Biochemist: The target is a class II aldolase/adducin N-terminal domain-containing protein: MLSQFQAIGQALFTQGLVSPQGGNLSVKLGEHLVITHRGSALGSIQEGDLVETGICKNNRATPLASTELEVHRCIYKSTSALAVVHAHPPYAVALSFTEKEIVPRDVEGRALLARVPILSAGKEVKAAKLAERIARLLSECRVVLVRGHGSFAASQLLEEAYYYTVVLEQSCRLLYLLKALQVNPGVTTV

The starting design is a 93-residue minibinder: MSEYKKKIKEIAESYGYKAEVIERGKARISVIVRDKNGKEVIDVDLSSSGKAFYVINNKLVKYSELSDEQKKMPDAIKEVYKKLVEKRRAESQ

Predicted starting complex, target first:
Amino acid sequence: MLSQFQAIGQALFTQGLVSPQGGNLSVKLGEHLVITHRGSALGSIQEGDLVETGICKNNRATPLASTELEVHRCIYKSTSALAVVHAHPPYAVALSFTEKEIVPRDVEGRALLARVPILSAGKEVKAAKLAERIARLLSECRVVLVRGHGSFAASQLLEEAYYYTVVLEQSCRLLYLLKALQVNPGVTTV
Amino acid sequence: MSEYKKKIKEIAESYGYKAEVIERGKARISVIVRDKNGKEVIDVDLSSSGKAFYVINNKLVKYSELSDEQKKMPDAIKEVYKKLVEKRRAESQ
């Protein structure tokens, strides 16, 4: 289990999908989950950076879990997912300010993601309600983008949720480049 | 018992408490402090990077929210762990 967290966390960090202390990972184990410790660096996960707590019940370690624990709990209560990846893909986050949803135009994004909902939280939306909305959307899609914040991907394997995160960012990078070309038609001495 | 764990337990005992030290690999320890009746006083979660987290009554408490008196024992415990981490790094050279 530790090696899986280490491999995925390192991959996210190396690809610039998380900041040094950004993002969080979890896996479900029956009535419990294993989640990254608050303040942990995904690029260098150590054994002590993994916290086990209940999906429904708190224990002594619960306060030490990721600050986004409640989102992970809601996803596991509302879906059949066994793994969750939260990341901050830069192109996806940038497009989250201008789009109502992400509609990939690359072959892989169209095949795997189809449409990615973008969720906005108003100033007065409570964290618990935001967590419930994220989880509800993930019962019907593989990845959700939270406007100005980041992505949540859920699947049966941590590596699958990681893969959807990478595909999301690749799709968003292409969309950004296409927008840039459309903004300057004919300027680039074609 | 390792020497650093003994020092941590002695620090807690000087305040009338008992400490349990749990190693979480080589990068983190948790120090659970209880009074003579077994009631939790404070948990101190220490990273080898120098980060510390404090838990009172199953809630995270910021260092700035601790009184100067409440800081004394955790500060002493943190110093013991800091010296261990420095010694381990020097030995891995």

Where do they meet?

Structural biologist: The binder lays strands and loops across a patch that includes target loop residues H37, R38, Q46 and R60, and helical residues G48, D49, P63 and L64. All the structures and binding effects here come from computation rather than measurement.

Biochemist: Does the binder substitution N58W favour or disfavour complex formation?

Structural biologist: It is predicted to favour it. The binder's loop asparagine only grazes target R60 and P63, whereas tryptophan rests against target N58, N59 and R60. Its broad ring probably covers surface that the small amide leaves exposed. This variant becomes the current lead.

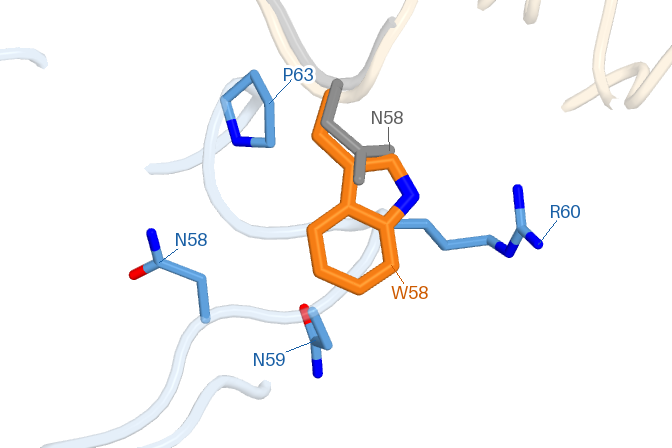
N58W beside target N58, N59, R60 and P63, with the old side chain gray, the new one orange and target residues blue. Only one of the repeated predictions is pictured each time, with dashes for its possible hydrogen bonds; the discussion ignores those that don't recur across predictions.

Biochemist: Does A27L loosen the binder's hold?

Structural biologist: Yes, the predicted hold is weaker, so alanine stays. It sits on the second strand, against target Q46. Leucine may be too bulky there, but the variant cannot be placed reliably, so that is a guess.

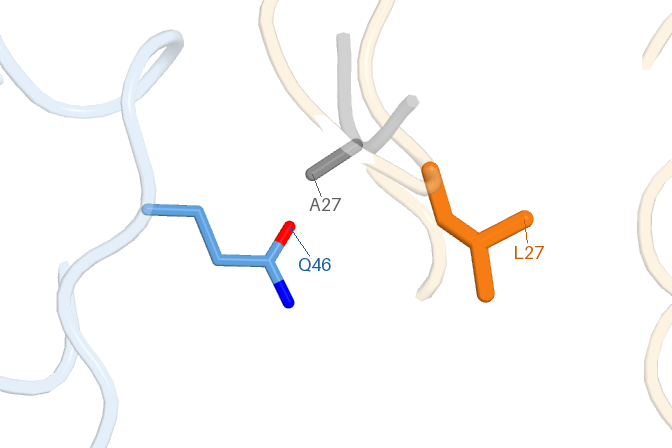
A27L beside target Q46.

Biochemist: True or false: compared with the current lead, R28M changes binding very little.

Structural biologist: False; predicted binding deteriorates sharply. From the second strand, arginine lies against target H37 and G48, hydrogen-bonds to H37 and the G48 backbone, and forms a salt bridge with D49. The variant has no dependable pose, but methionine lacks the charge and donors those bonds need. Arginine is kept.

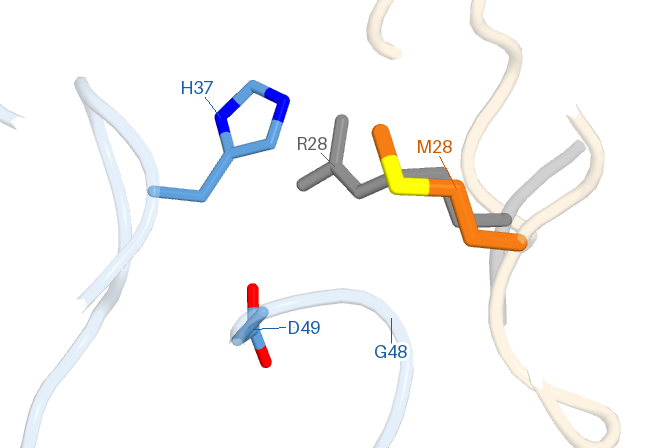
R28M with target H37, G48 and D49.

Biochemist: Would you class R24H as affinity-enhancing, affinity-reducing or neutral?

Structural biologist: Affinity-reducing, as modelled. This first-strand arginine hydrogen-bonds to the backbone of target L50 in the current lead. Histidine leans on target G48 instead, and binder R28 loses its hydrogen bond to H37 and its salt bridge with D49. Part of the cost may therefore be indirect. R24 stays.

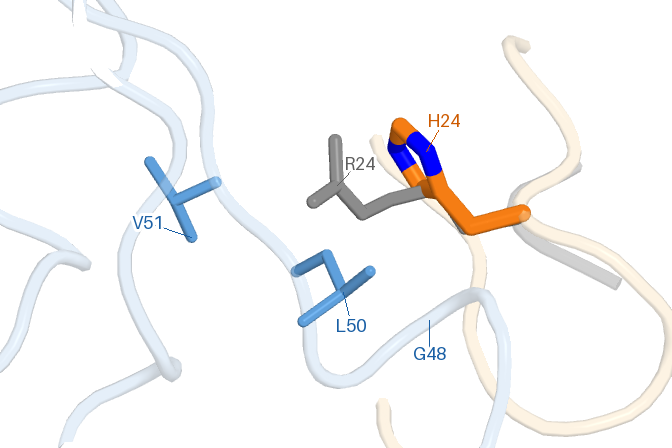
R24H with target G48, L50 and V51.

Biochemist: Is complex formation favoured or disfavoured by E40I?

Structural biologist: Strongly disfavoured in the prediction, so the current lead stands. The binder's loop glutamate forms a salt bridge with target R60. Isoleucine cannot pair with that charge, a likely cause, although the variant's placement is uncertain.

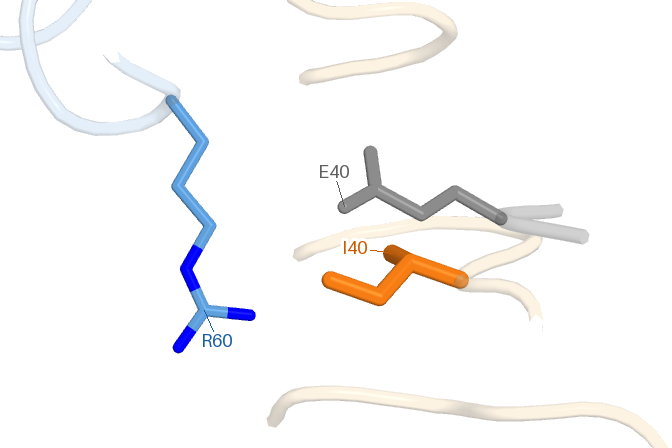
E40I beside target R60.

Biochemist: Does W58D reduce the hold on the target?

Structural biologist: Yes, the computed hold is reduced. Aspartate merely brushes target P63, giving up tryptophan's packing along target N58, N59 and R60. Like the original asparagine, it seems too small to cover that loop. Tryptophan remains.

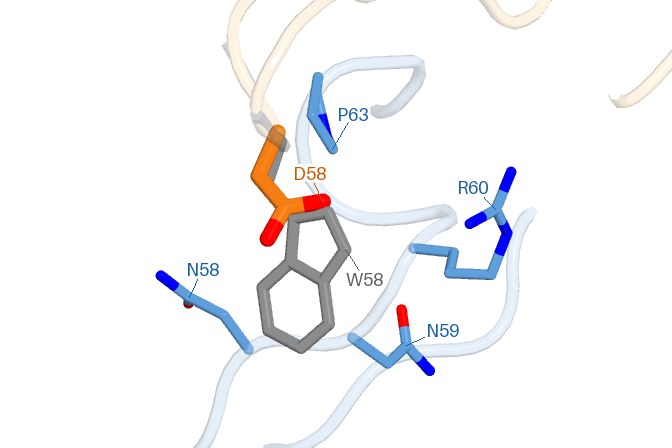
W58D with target N58, N59, R60 and P63.

Biochemist: True or false: R24E makes little difference to binding.

Structural biologist: False; binding is expected to be far weaker, and no trustworthy arrangement emerges. Glutamate's side chain cannot donate a hydrogen bond to the target L50 backbone. Taken with histidine, this suggests that arginine's reach and positive charge suit the spot, and it is retained.

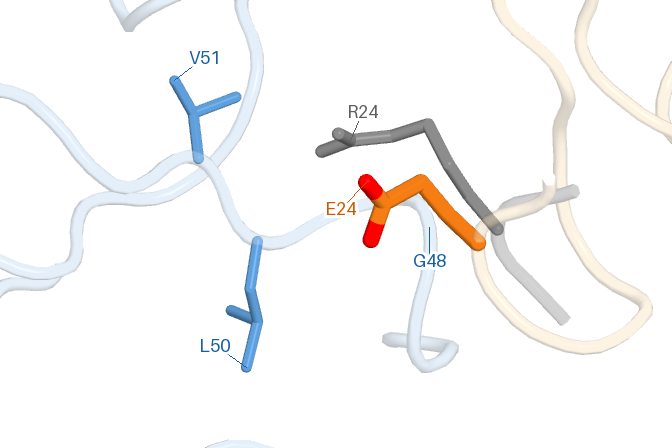
R24E with target G48, L50 and V51.

Biochemist: How would you classify E40D for affinity?

Structural biologist: As strongly affinity-enhancing, by prediction, and it joins the current lead. Both acids form a salt bridge with target R60, while binder W58 actually loses its packing against target N58. A shorter side chain may sacrifice less freedom on pairing, but the contacts do not explain so large a gain.

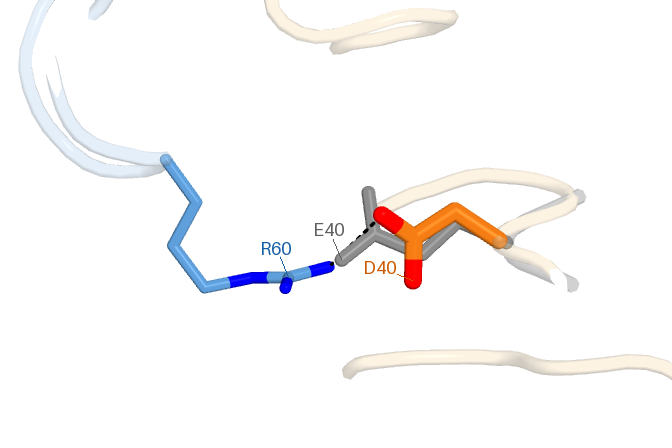
E40D beside target R60.

Biochemist: Does A27S favour or disfavour the complex?

Structural biologist: It favours the modelled complex and is carried forward. Serine keeps alanine's packing against target Q46 and adds hydrogen bonds to Q46 and the G48 backbone. Binder W58 regains target N58, while binder R24 loses a backbone hydrogen bond with G48. Given the leucine result, this position seems to suit something small, preferably polar.

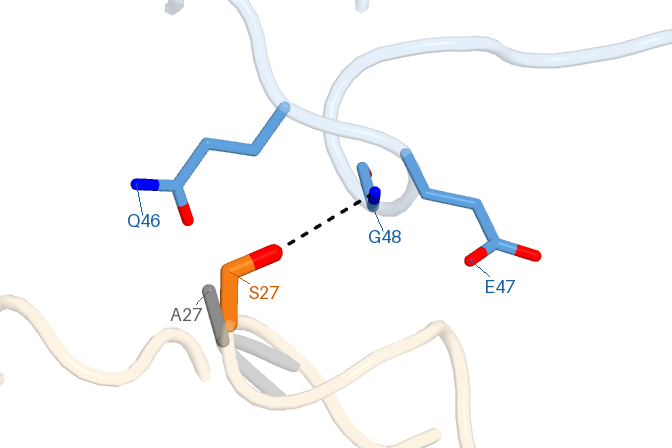
A27S with target Q46, E47 and G48.

Biochemist: Does F53M weaken the binder's grip?

Structural biologist: Yes, the predicted grip weakens, so phenylalanine stays. On the fourth strand, either residue lies against target H37, R38 and L64. With methionine, however, binder K51 loses its hydrogen bond to target Q21, and binder V55 no longer packs against L64. The rigid ring may help seat its neighbours.

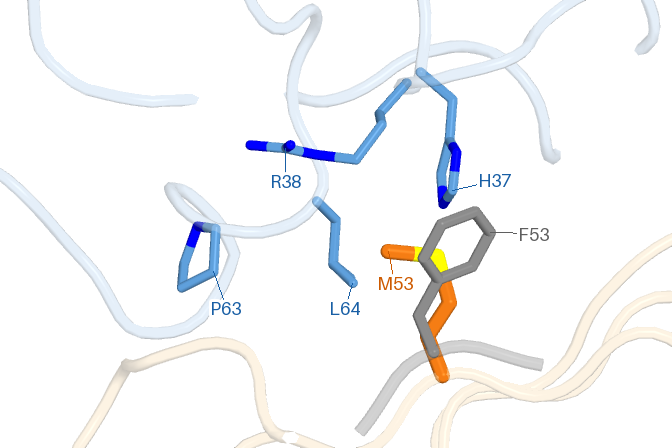
F53M with target H37, R38, P63 and L64.

Biochemist: True or false: D40Q leaves binding much as it is.

Structural biologist: False; computed binding falls steeply. Glutamine trades the salt bridge with target R60 for a glancing contact, and binder W58 loses its packing on that arginine too. Both neutral replacements fare badly, which points to a need for negative charge. Aspartate is kept.

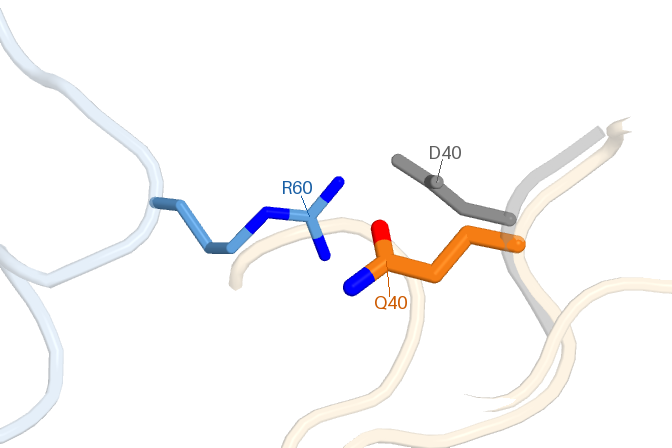
D40Q beside target R60.

Biochemist: Is V55F affinity-enhancing, affinity-reducing or neutral?

Structural biologist: Strongly affinity-reducing, according to the prediction. Like valine, phenylalanine meets target P63 and L64 from the fourth strand, but binder F53 loses its packing against L64, and binder L60 against target R38. The larger ring probably props the neighbouring surfaces apart. Valine remains.

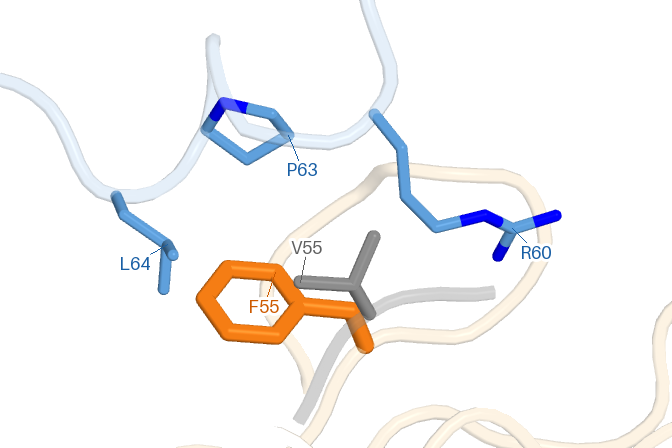
V55F with target R60, P63 and L64.

Biochemist: Is complex formation favoured or disfavoured by G25S?

Structural biologist: Heavily disfavoured, as computed, so glycine stays. This binder loop residue only skims target E47, and serine skims E47 and G48. Elsewhere, packing is lost between binder S27 and target Q46, and between binder W58 and target N58. Glycine may allow a backbone shape that serine strains.

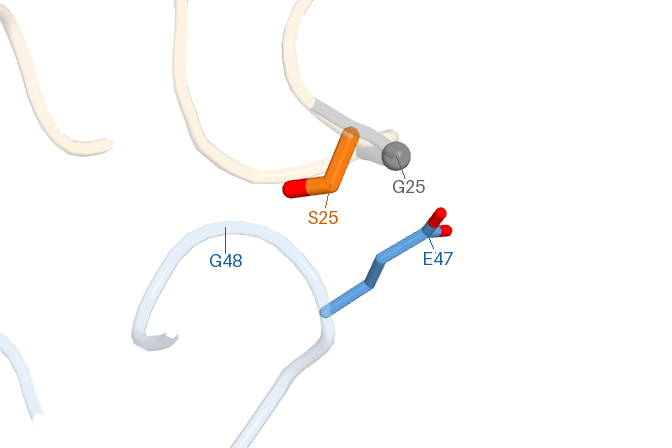
G25S with target E47 and G48.

Biochemist: Does D45N reduce the binder's hold?

Structural biologist: No, the predicted hold becomes firmer, and the substitution enters the current lead. This third-strand residue still rests on target L64, but its hydrogen bond to target H37 disappears, as does binder V55's packing against L64. Those contacts do not account for the gain. Perhaps a neutral amide is easier to shield from water than a charged group.

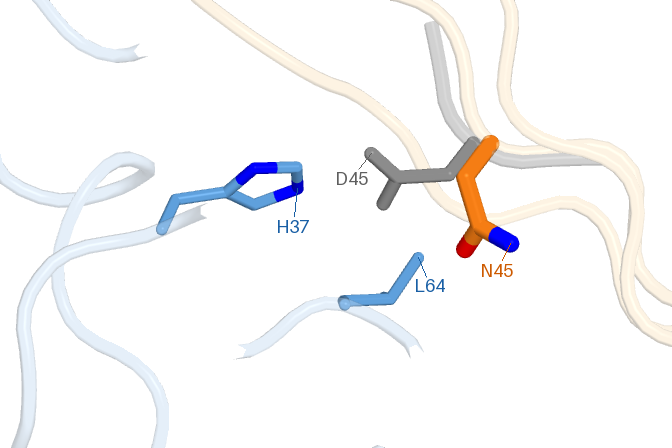
D45N with target H37 and L64.

Biochemist: True or false: F53Q changes binding very little.

Structural biologist: False; modelled binding deteriorates. Glutamine keeps target L64 but loses the ring's packing against H37 and R38. As with methionine, a flexible chain seems a poor replacement for a flat aromatic face, so phenylalanine is retained.

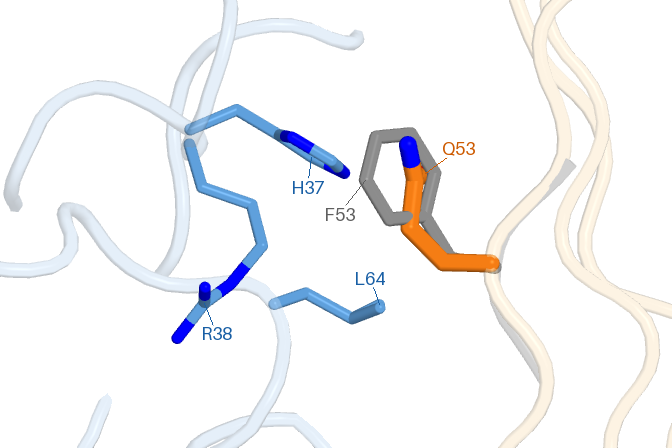
F53Q with target H37, R38 and L64.

Biochemist: Which design ranks highest overall?

Structural biologist: The variant carrying A27S, E40D, D45N and N58W. It is predicted to bind far better than the start, and its interface is modelled with confidence. Its sequence is: MSEYKKKIKEIAESYGYKAEVIERGKSRISVIVRDKNGKDVIDVNLSSSGKAFYVINWKLVKYSELSDEQKKMPDAIKEVYKKLVEKRRAESQ

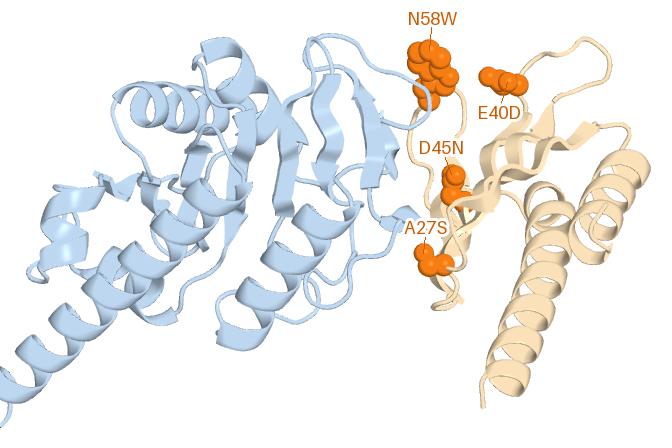
The whole final complex, with the target pale blue, the binder pale orange and the side chains that differ from the start as orange spheres.

Biochemist: So what does this target want from a binder?

Structural biologist: The predictions favour complementary charges with well-fitted packing around them. Binder R28 pairs with target D49 and engages H37 and G48. Target R60 pairs with binder D43, which is not varied, and with an acid at 40, preferably aspartate. They also favour aromatic faces: binder F53 against target H37, R38 and L64, and binder W58 along target N58 to R60.

Elsewhere on the binder, they prefer arginine at 24, glycine at 25, neutral asparagine at 45 and compact valine at 55. Serine does best at 27, although its hydrogen bonds are absent from the final model. They weigh against removing the charges at 24, 28 or 40, replacing the rings at 53 or 58, adding a side chain at 25, and putting bulky residues at 27 or 55.